Fitting an antibody to the helices of a UPF0342 protein

A phenylalanine stands out from one of the target's helices, and in the starting model the antibody's light chain cups it with leucines and tyrosines. The target is GX532_01655, a UPF0342 protein from Bacillota, or possibly one domain of it, and the binder is an antibody Fv. Every structure and outcome here is computed, with no affinity measurement behind it.

The target sequence: MIYDQAHKLARAIRASSEYRDLKAAQKQLEKNEESQKVLHDFQAKQFEIQTLQMLGQEVSLEKKEEFEKMSEVLQFHPTVQDYLQAEYRMIKIMGDIQKIITDALGLDRFEVEE

The starting binder: VH: QVQLQQSDAELVKPGASVKISCKASGYYFTYDRVHWAKQKPEQGLEWIGYIRFYNGRAKYNEKFKGKATLTADKSSSTAYMQLNSLTSEDSAVYFCKRTNLPHWGQGTTLTVSS VL: DIQMTQSPASLSVSVGETVTITCRASENKNKPIAWYQQKQGKSPQLLVYAADKLLDGVPSRFSGSGSGTQYSLKINSLQSEDFGSYYCQHYDDKTRTFGGGTRLEIK

This is the structural model for those sequences.
């Protein structure tokens, strides 16, 4: 049954070090309000840039430099950096799983730049 | 914990060139810069310049223009510093620092000896 | 370019003492000041940023202060692991300027 295998995969993901690292990083981040604000501001700017790209608009040099400058604060917030790296690894696993499935089925359309 | 790994120590003759590398394994973010600093034995830290990963453009301390050349390879997440026309004044430990990461590279010792 | 004048150049003190290291900036650039600790043979380690903000995990006996052109790092009740070199740094989006350093040695 397809859904039995899906549940087995979900349990494997929850047992992974990548999932545990992400949950651990979330708990450490919850202990520092300044770091939480830094993450929120970084993700808001990241979303703004992603939205412009989805709309087919060119991201201006000014906007890129603003993001670069704002993101420098991450060096002072290692818990935010840990969270972002753990999140990236989890996203990569999910993307790899999706690619395995689509390759097996021959359902290739467009690949999204990571 | 993302680590900045620098290339091994170098022993070279005057007049030669050397290329020092700085790699951030497992790090995906490219809206940042890599800074380089020089530290002569028993002396302080001196800023050399930076390179922006997302466009490959560098900026140099005037003292190091012509001495240092900075490059970056986005696909390997590696920055490089080439030092030309080496003299004994170039003997030092060289550090890299990626702006969004809290840690410096471990340093690369360069010895210029006849 | 901004210049950072750090003092003293060296200091010989005992465990348990209180130490103050100072940096003077040649221009007022509104507190982009970091303090680093460097052990012999190691890379610099960040202690304080934005003049007075302590990095998470750094012992509370460390504190930074100052504004305008005058900045300080204070170490209360010095511990044996605190000996080494200390640097102030002015940071901004284009340059990084270090102070000359302070060697903190056991008396």
């Amino acid at each position: 049954m397809i859904y039995d295998q899906a549940h087995k995969l979900a349990r494997a993901i929850r047992a992974s070090s990548e999932y545990r690292d992400l949950k651990a990083a979330q708990k450490q981040l919850e202990k520092n309000e300044e770091s939480q604000k830094v993450l929120h501001d970084f993700q808001a700017k990241q979303f703004e840039i992603q939205t412009l790209q989805m709309l087919g608009q060119e991201v201006s040099l000014e906007k890129k430099e603003e993001f670069e400058k704002m993101s420098e604060v991450l060096q002072f917030h290692p818990t935010v950096q840990d969270y972002l790296q753990a999140e990236y690894r989890m996203i990569k696993i999910m993307g790899d799983i999706q690619k395995i499935i689509t390759d097996a089925l021959g359902l290739d359309r467009f690949e999204v730049e990571e | 914990q993302v680590q900045l790994q620098q290339s091994d120590a170098e022993l070279v003759k005057p007049g030669a060139s050397v290329k020092i590398s700085c790699k951030a394994s497992g790090y995906y973010f490219t809206y940042d810069r890599v800074h380089w600093a020089k530290q002569k034995p028993e002396q302080g830290l001196e800023w050399i310049g930076y390179i922006r990963f997302y466009n490959g453009r560098a900026k140099y301390n005037e003292k190091f223009k012509g001495k240092a050349t900075l490059t970056a390879d986005k696909s390997s997440s590696t920055a490089y510093m080439q030092l030309n026309s080496l003299t004994s004044e170039d003997s030092a430990v060289y550090f890299c620092k990626r702006t969004n990461l809290p840690h410096w590279g471990q340093g690369t010792t360069l010895t210029v000896s006849s | 370019d901004i210049q950072m004048t750090q003092s003293p150049a060296s200091l010989s003190v005992s465990v348990g003492e209180t130490v103050t290291i100072t940096c003077r900036a040649s221009e007022n650039k509104n507190k982009p000041i970091a303090w680093y600790q460097q052990k012999q043979g190691k890379s610099p380690q960040l202690l304080v940023y934005a003049a007075d903000k302590l990095l998470d995990g750094v012992p509370s006996r460390f504190s930074g202060s100052g504004s305008g052109t005058q900045y300080s790092l204070k170490i209360n009740s010095l511990q044996s692991e605190d000996f080494g070199s200390y640097y102030c740094q002015h940071y901004d989006d284009k340059t990084r300027t270090f102070g000359g350093g302070t060697r903190l040695e056991i008396k």

Numbering runs sequentially along each chain. H: and L: mark the binder's heavy and light chains, and unprefixed residues, like that central Phe76, belong to the target. Each mutant is built on the reference, the best design so far, and compared with it.

We begin in CDR-H3 with H:T99L. The threonine hydrogen-bonds to Gln75 through its backbone. With this change, binding is expected to fall far below the reference, and no reliable pose emerges. Leucine has the same backbone groups, so the trouble probably lies in its larger, nonpolar side chain.

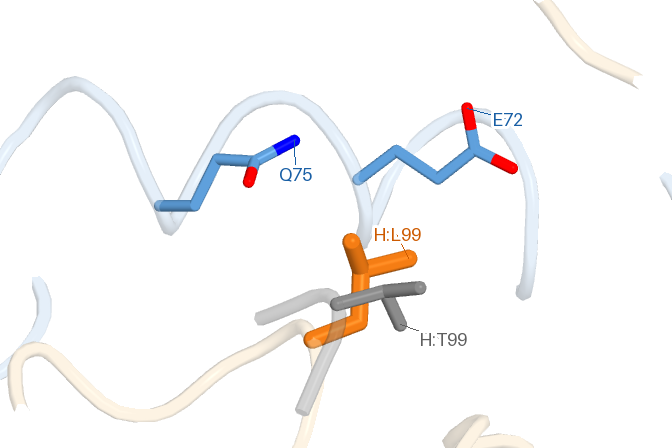
H:T99L beside Glu72 and Gln75, with the old side chain in gray, the new one in orange and target residues in blue. Only one of the repeated predictions is pictured each time, with dashes for its possible hydrogen bonds; some don't hold up in repeat predictions, and the text doesn't count them.

H:Y27Q replaces a CDR-H1 tyrosine that only brushes Gln81 and Gln85. The calculations indicate that it strongly disfavors the complex, leaving no trustworthy structure. Such faint contacts do not explain the loss, though the ring may help shape the loop.

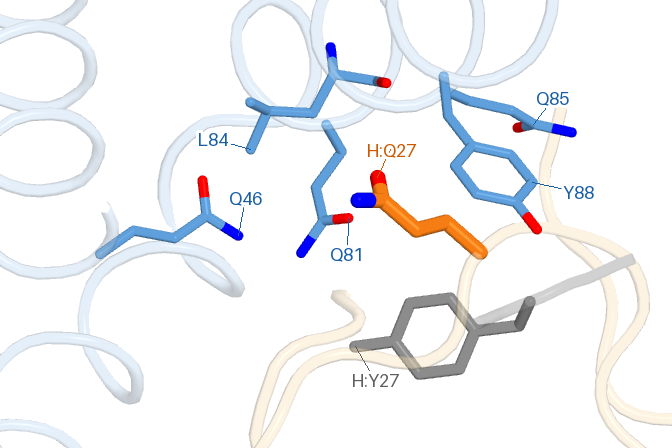
H:Y27Q near Gln81, Gln85 and Tyr88.

H:F29W enlarges a CDR-H1 ring nestled against Phe42, Phe67 and Ser71. The binder is predicted to hold the target about as firmly, so the reference stays. Tryptophan keeps those neighbors, reaches Ile49 and hydrogen-bonds to the Phe67 backbone, while H:Tyr27 engages Phe42, Gln46 and Leu84. However, H:Tyr28 leaves Tyr88, and CDR-H3 loses hydrogen bonds to Ser71 and Gln75. The gains and losses seem to cancel.

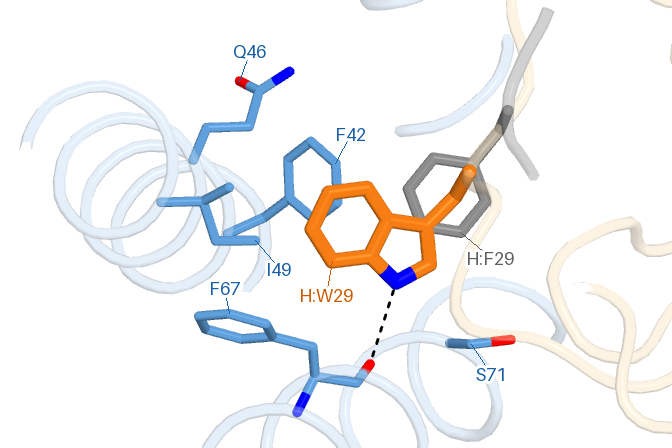
H:F29W among Phe42, Ile49, Phe67 and Ser71.

H:Y28V + H:L101P alters a CDR-H1 tyrosine resting on Tyr88 and a CDR-H3 leucine that grazes Gln75 and Gln81. The predicted outlook is strongly negative, with no dependable pose. Proline could distort the loop, but this pair cannot tell us which change is responsible.

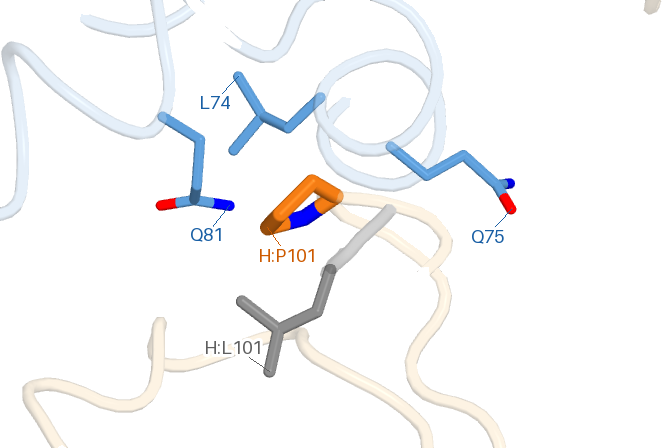
H:L101P near Leu74, Gln75 and Gln81, with the mutant laid onto the earlier design's pose.

H:N100F changes a CDR-H3 asparagine that hydrogen-bonds to Ser71 and sits against it and Leu74, while its backbone bonds to Gln75 and Gln81. All told, this mutant is predicted to bind far more weakly, and its placement is uncertain. A bulky ring probably cannot fit where the loop runs so close to the helix.

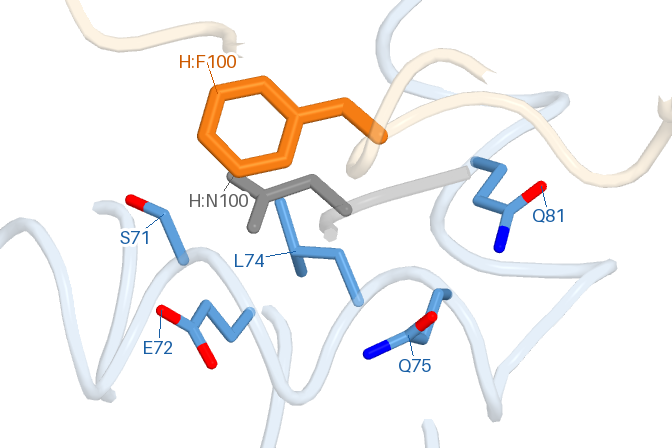
H:N100F beside Ser71, Leu74, Gln75 and Gln81.

On the light chain, L:Y49M replaces one of the framework residues cupping Phe76. Binding is expected to drop sharply, and the model finds no convincing arrangement. Methionine is hydrophobic too, but its flexible chain may be a poor substitute for a flat aromatic wall.

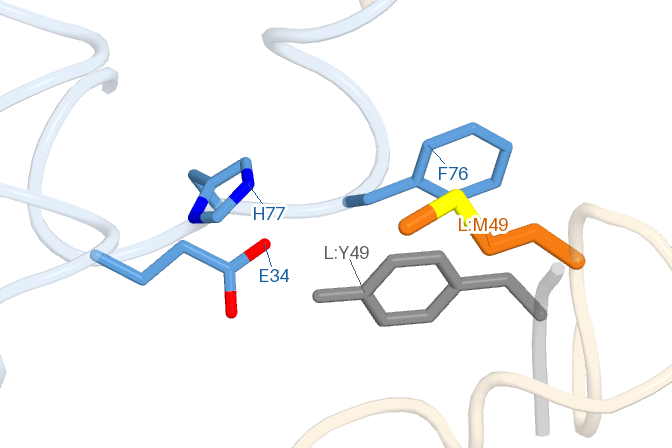
L:Y49M beside Glu34, Phe76 and His77.

H:L101T changes, on its own, the leucine that skims Gln75 and Gln81. The calculations weigh heavily against complex formation and yield no reliable pose. Direct contacts offer little explanation; the leucine may instead support CDR-H3 from within the antibody.

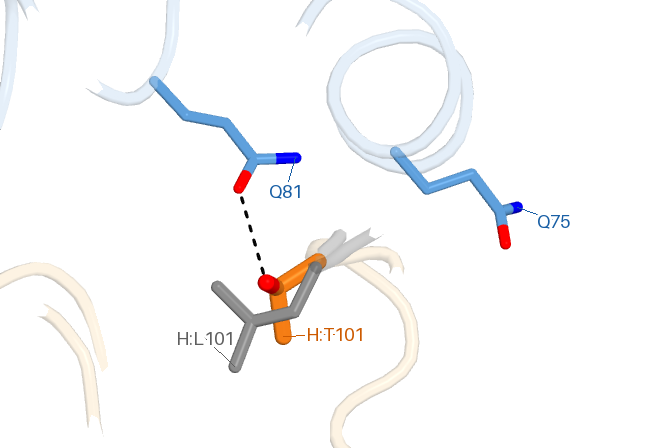
H:L101T near Gln75 and Gln81.

H:R52N + H:P102D replaces a CDR-H2 arginine salt-bridged to Glu68 and a CDR-H3 proline at the fringe of Gln75 and Pro78. The modelled binder holds the target much less firmly, with no settled pose. Removing a positive charge and adding a negative one plausibly suits this glutamate-rich face badly, though losing the proline's rigidity could also matter.

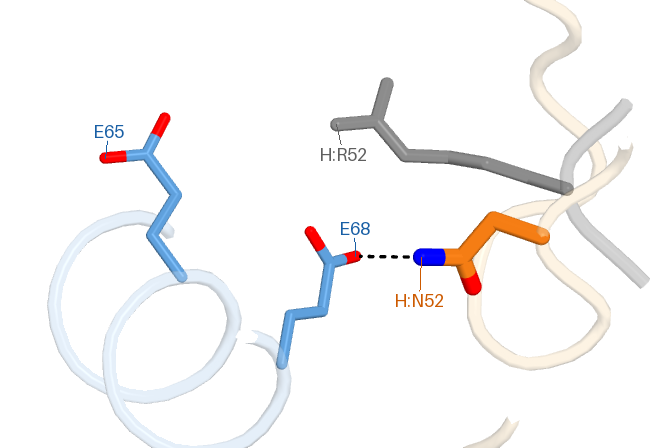
H:R52N near Glu65 and Glu68.

H:Y27T + H:Y31L swaps out two CDR-H1 rings, the first lightly touching Gln81 and Gln85, the second lying against Lys64 and Phe67. The computed outlook is much worse, and no credible complex appears. The loop may need its broad aromatic surfaces, but the two effects cannot be separated.

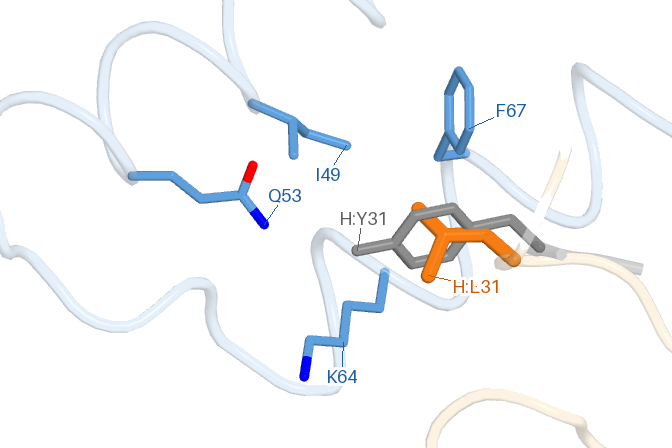
H:Y31L among Ile49, Gln53, Lys64 and Phe67.

H:N55D puts a negative charge at a CDR-H2 position with no lasting target contact. Overall, this mutant is predicted to bind more strongly, and it becomes the reference. The aspartate itself only grazes Leu61. Nearby, H:Arg52 moves its salt bridge from Glu68 to Glu65 and H:Tyr54 settles against Glu65, while H:Arg33 loses its bridge to Glu72. The benefit looks indirect, perhaps a repositioning of the loop's side chains.

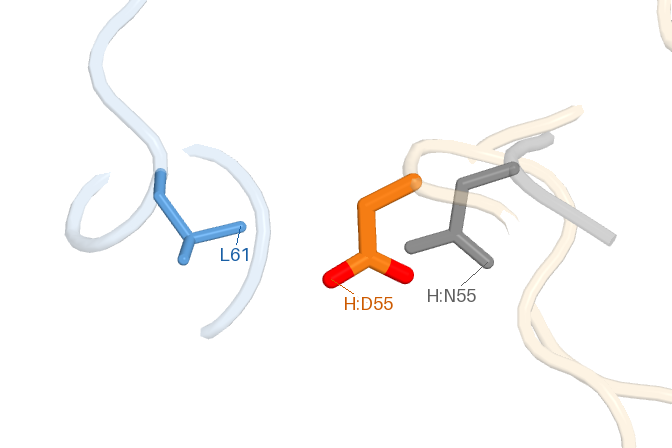
H:N55D near Leu61.

H:Y31T + H:T99R comes next. In the new reference, the tyrosine hydrogen-bonds to Gln53 as well as lying against Lys64 and Phe67, and the threonine's backbone still bonds to Gln75. Binding is expected to decrease steeply, and the pose is unresolved. Arginine might seem suited to the nearby glutamates, but like leucine it may be too large here. Losing the tyrosine ring could equally be the cause.

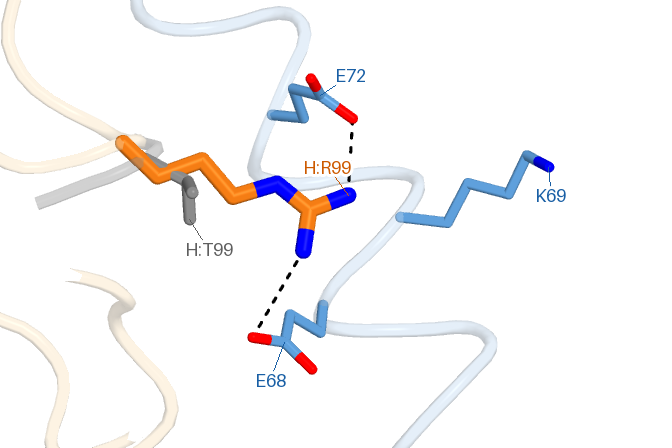
H:T99R near Glu68, Lys69 and Glu72.

H:N100S + L:K31D shortens the asparagine, which now leans on Leu74 and bonds to Gln81 through its backbone, and reverses the charge of a CDR-L1 lysine with no stable target contact. The calculations favor this complex, and both changes carry forward. Serine keeps the Gln81 bond, while the aspartate stays out of contact. H:Tyr31 gains a backbone hydrogen bond to Ser71 and H:Arg33 recovers its bridge to Glu72, though H:Tyr54 leaves Leu61 and Glu65. A smaller residue may let the loops seat better, but neither change can be credited alone.

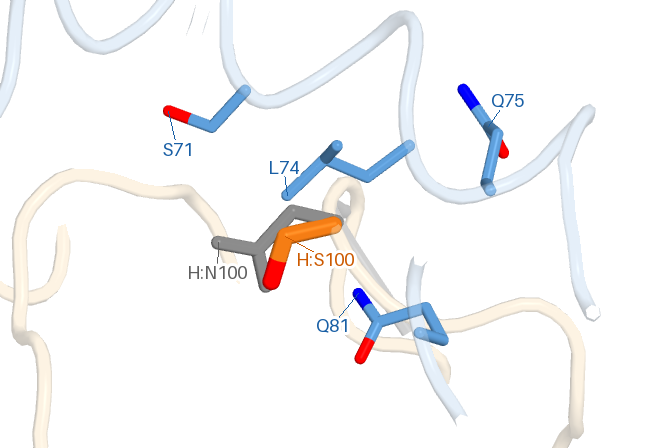
H:N100S beside Ser71, Leu74, Gln75 and Gln81.

H:Y28F removes just the hydroxyl from the tyrosine resting on Tyr88. The binder is predicted to hold the target more firmly, making this the reference. Surprisingly, the phenylalanine has no persistent target contact. Instead, H:Tyr27 lies against Phe42 and Leu84 and H:Phe29 reaches Ile49, while H:Tyr31 gives up its hydrogen bonds to Gln53 and Ser71. CDR-H1 appears to shift so that the neighboring rings cover more hydrophobic surface.

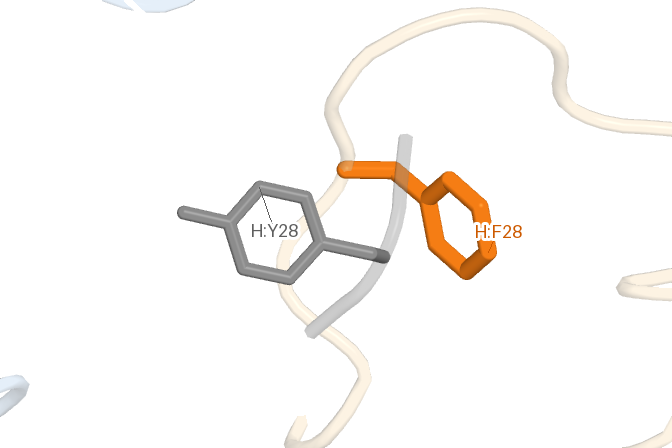
H:Y28F, with the old binder laid onto the new pose and no target residue close enough to draw.

H:L101T returns on this reference, where the leucine still only skims Gln75 and Gln81. The predicted outlook is negative, so leucine stays. Threonine makes the same faint contacts, and H:Ser100 draws closer to Ser71, Leu74 and Gln75. But H:Phe29 loses Ile49, H:Arg33 no longer rests against Glu72, and H:Thr99 loses a hydrogen bond to Ser71. This again suggests that the leucine positions its neighbors.

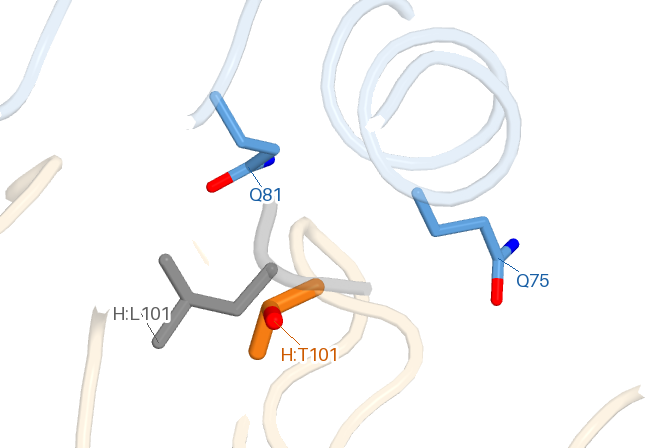
H:L101T on the updated reference, near Gln75 and Gln81.

H:S100A takes the hydroxyl off a serine now in only light contact with Ser71, Leu74, Gln75 and Gln81. On balance, the mutant is predicted to bind more weakly and is not kept. Alanine sits against Ser71 and bonds to Gln81 through its backbone, but H:Tyr27 loses Phe42 and H:Phe29 loses Ile49 and Leu74. Small size alone seems insufficient, and a polar group may help keep the loops aligned.

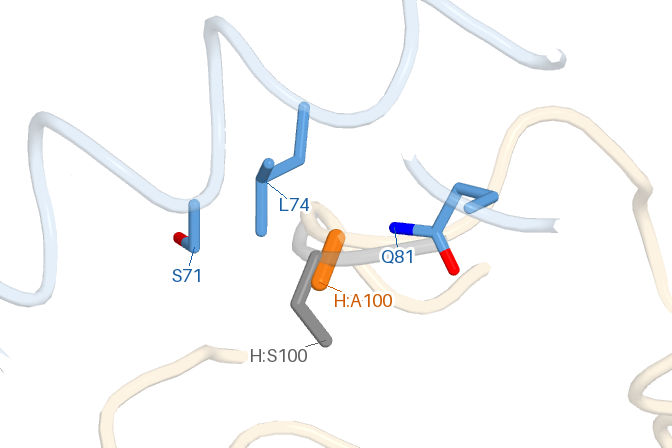
H:S100A beside Ser71, Leu74 and Gln81.

H:Y27L replaces a tyrosine that by now lies against Phe42, Leu84, Gln85 and Tyr88, hydrogen-bonding to Gln46 and, through its backbone, to Gln85. Binding is expected to decrease relative to the reference. Leucine keeps only Tyr88 and the backbone bond. H:Phe29 also slips from Ile49 and Ser71, and H:Arg33 rests less closely on Glu72. Leucine probably lacks the reach and the polar tip to span this patch.

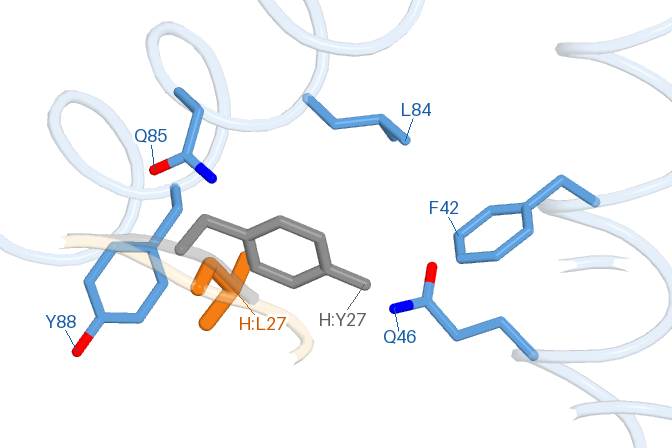
H:Y27L among Phe42, Gln46, Leu84, Gln85 and Tyr88.

The best design is therefore H:Y28F + H:N55D + H:N100S + L:K31D, predicted to bind far better than the start and with a confidently modelled interface.

Its sequence: VH: QVQLQQSDAELVKPGASVKISCKASGYFFTYDRVHWAKQKPEQGLEWIGYIRFYDGRAKYNEKFKGKATLTADKSSSTAYMQLNSLTSEDSAVYFCKRTSLPHWGQGTTLTVSS VL: DIQMTQSPASLSVSVGETVTITCRASENKNDPIAWYQQKQGKSPQLLVYAADKLLDGVPSRFSGSGSGTQYSLKINSLQSEDFGSYYCQHYDDKTRTFGGGTRLEIK

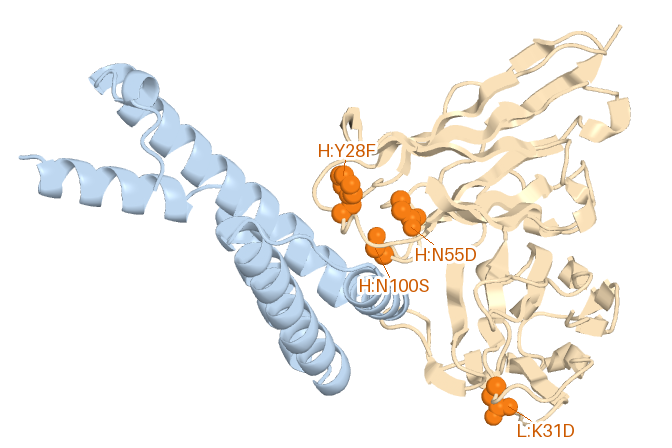
The whole final complex, with the target in pale blue, the binder in pale orange and side chains that differ from the start as orange spheres.

For this target, the predictions favor aromatic rings in CDR-H1: tyrosine at H:27 across Phe42, Leu84 and Tyr88, phenylalanine or tryptophan at H:29 between Phe42 and Phe67, and tyrosine at H:31 against Lys64 and Phe67. Phe76 sits in a hydrophobic cup of L:Leu46, L:Tyr49, L:Leu55 and L:Tyr91, of which only L:Tyr49 is tested. Positive side chains meet the glutamates, with H:Arg33, H:Arg52 and L:Lys94 serving the Glu65, Glu68 and Glu72 stretch and L:Lys53 pairing with Glu34.

Where CDR-H3 approaches Ser71 and Gln75, the predictions favor small polar residues at H:99 and H:100, backed by leucine at H:101. They also prefer phenylalanine at H:28 and aspartate at H:55, although neither has much direct contact. They argue against bulk at H:99 or H:100, against giving up the rings at H:27 or L:49, and against assuming that a residue with few contacts is free to change.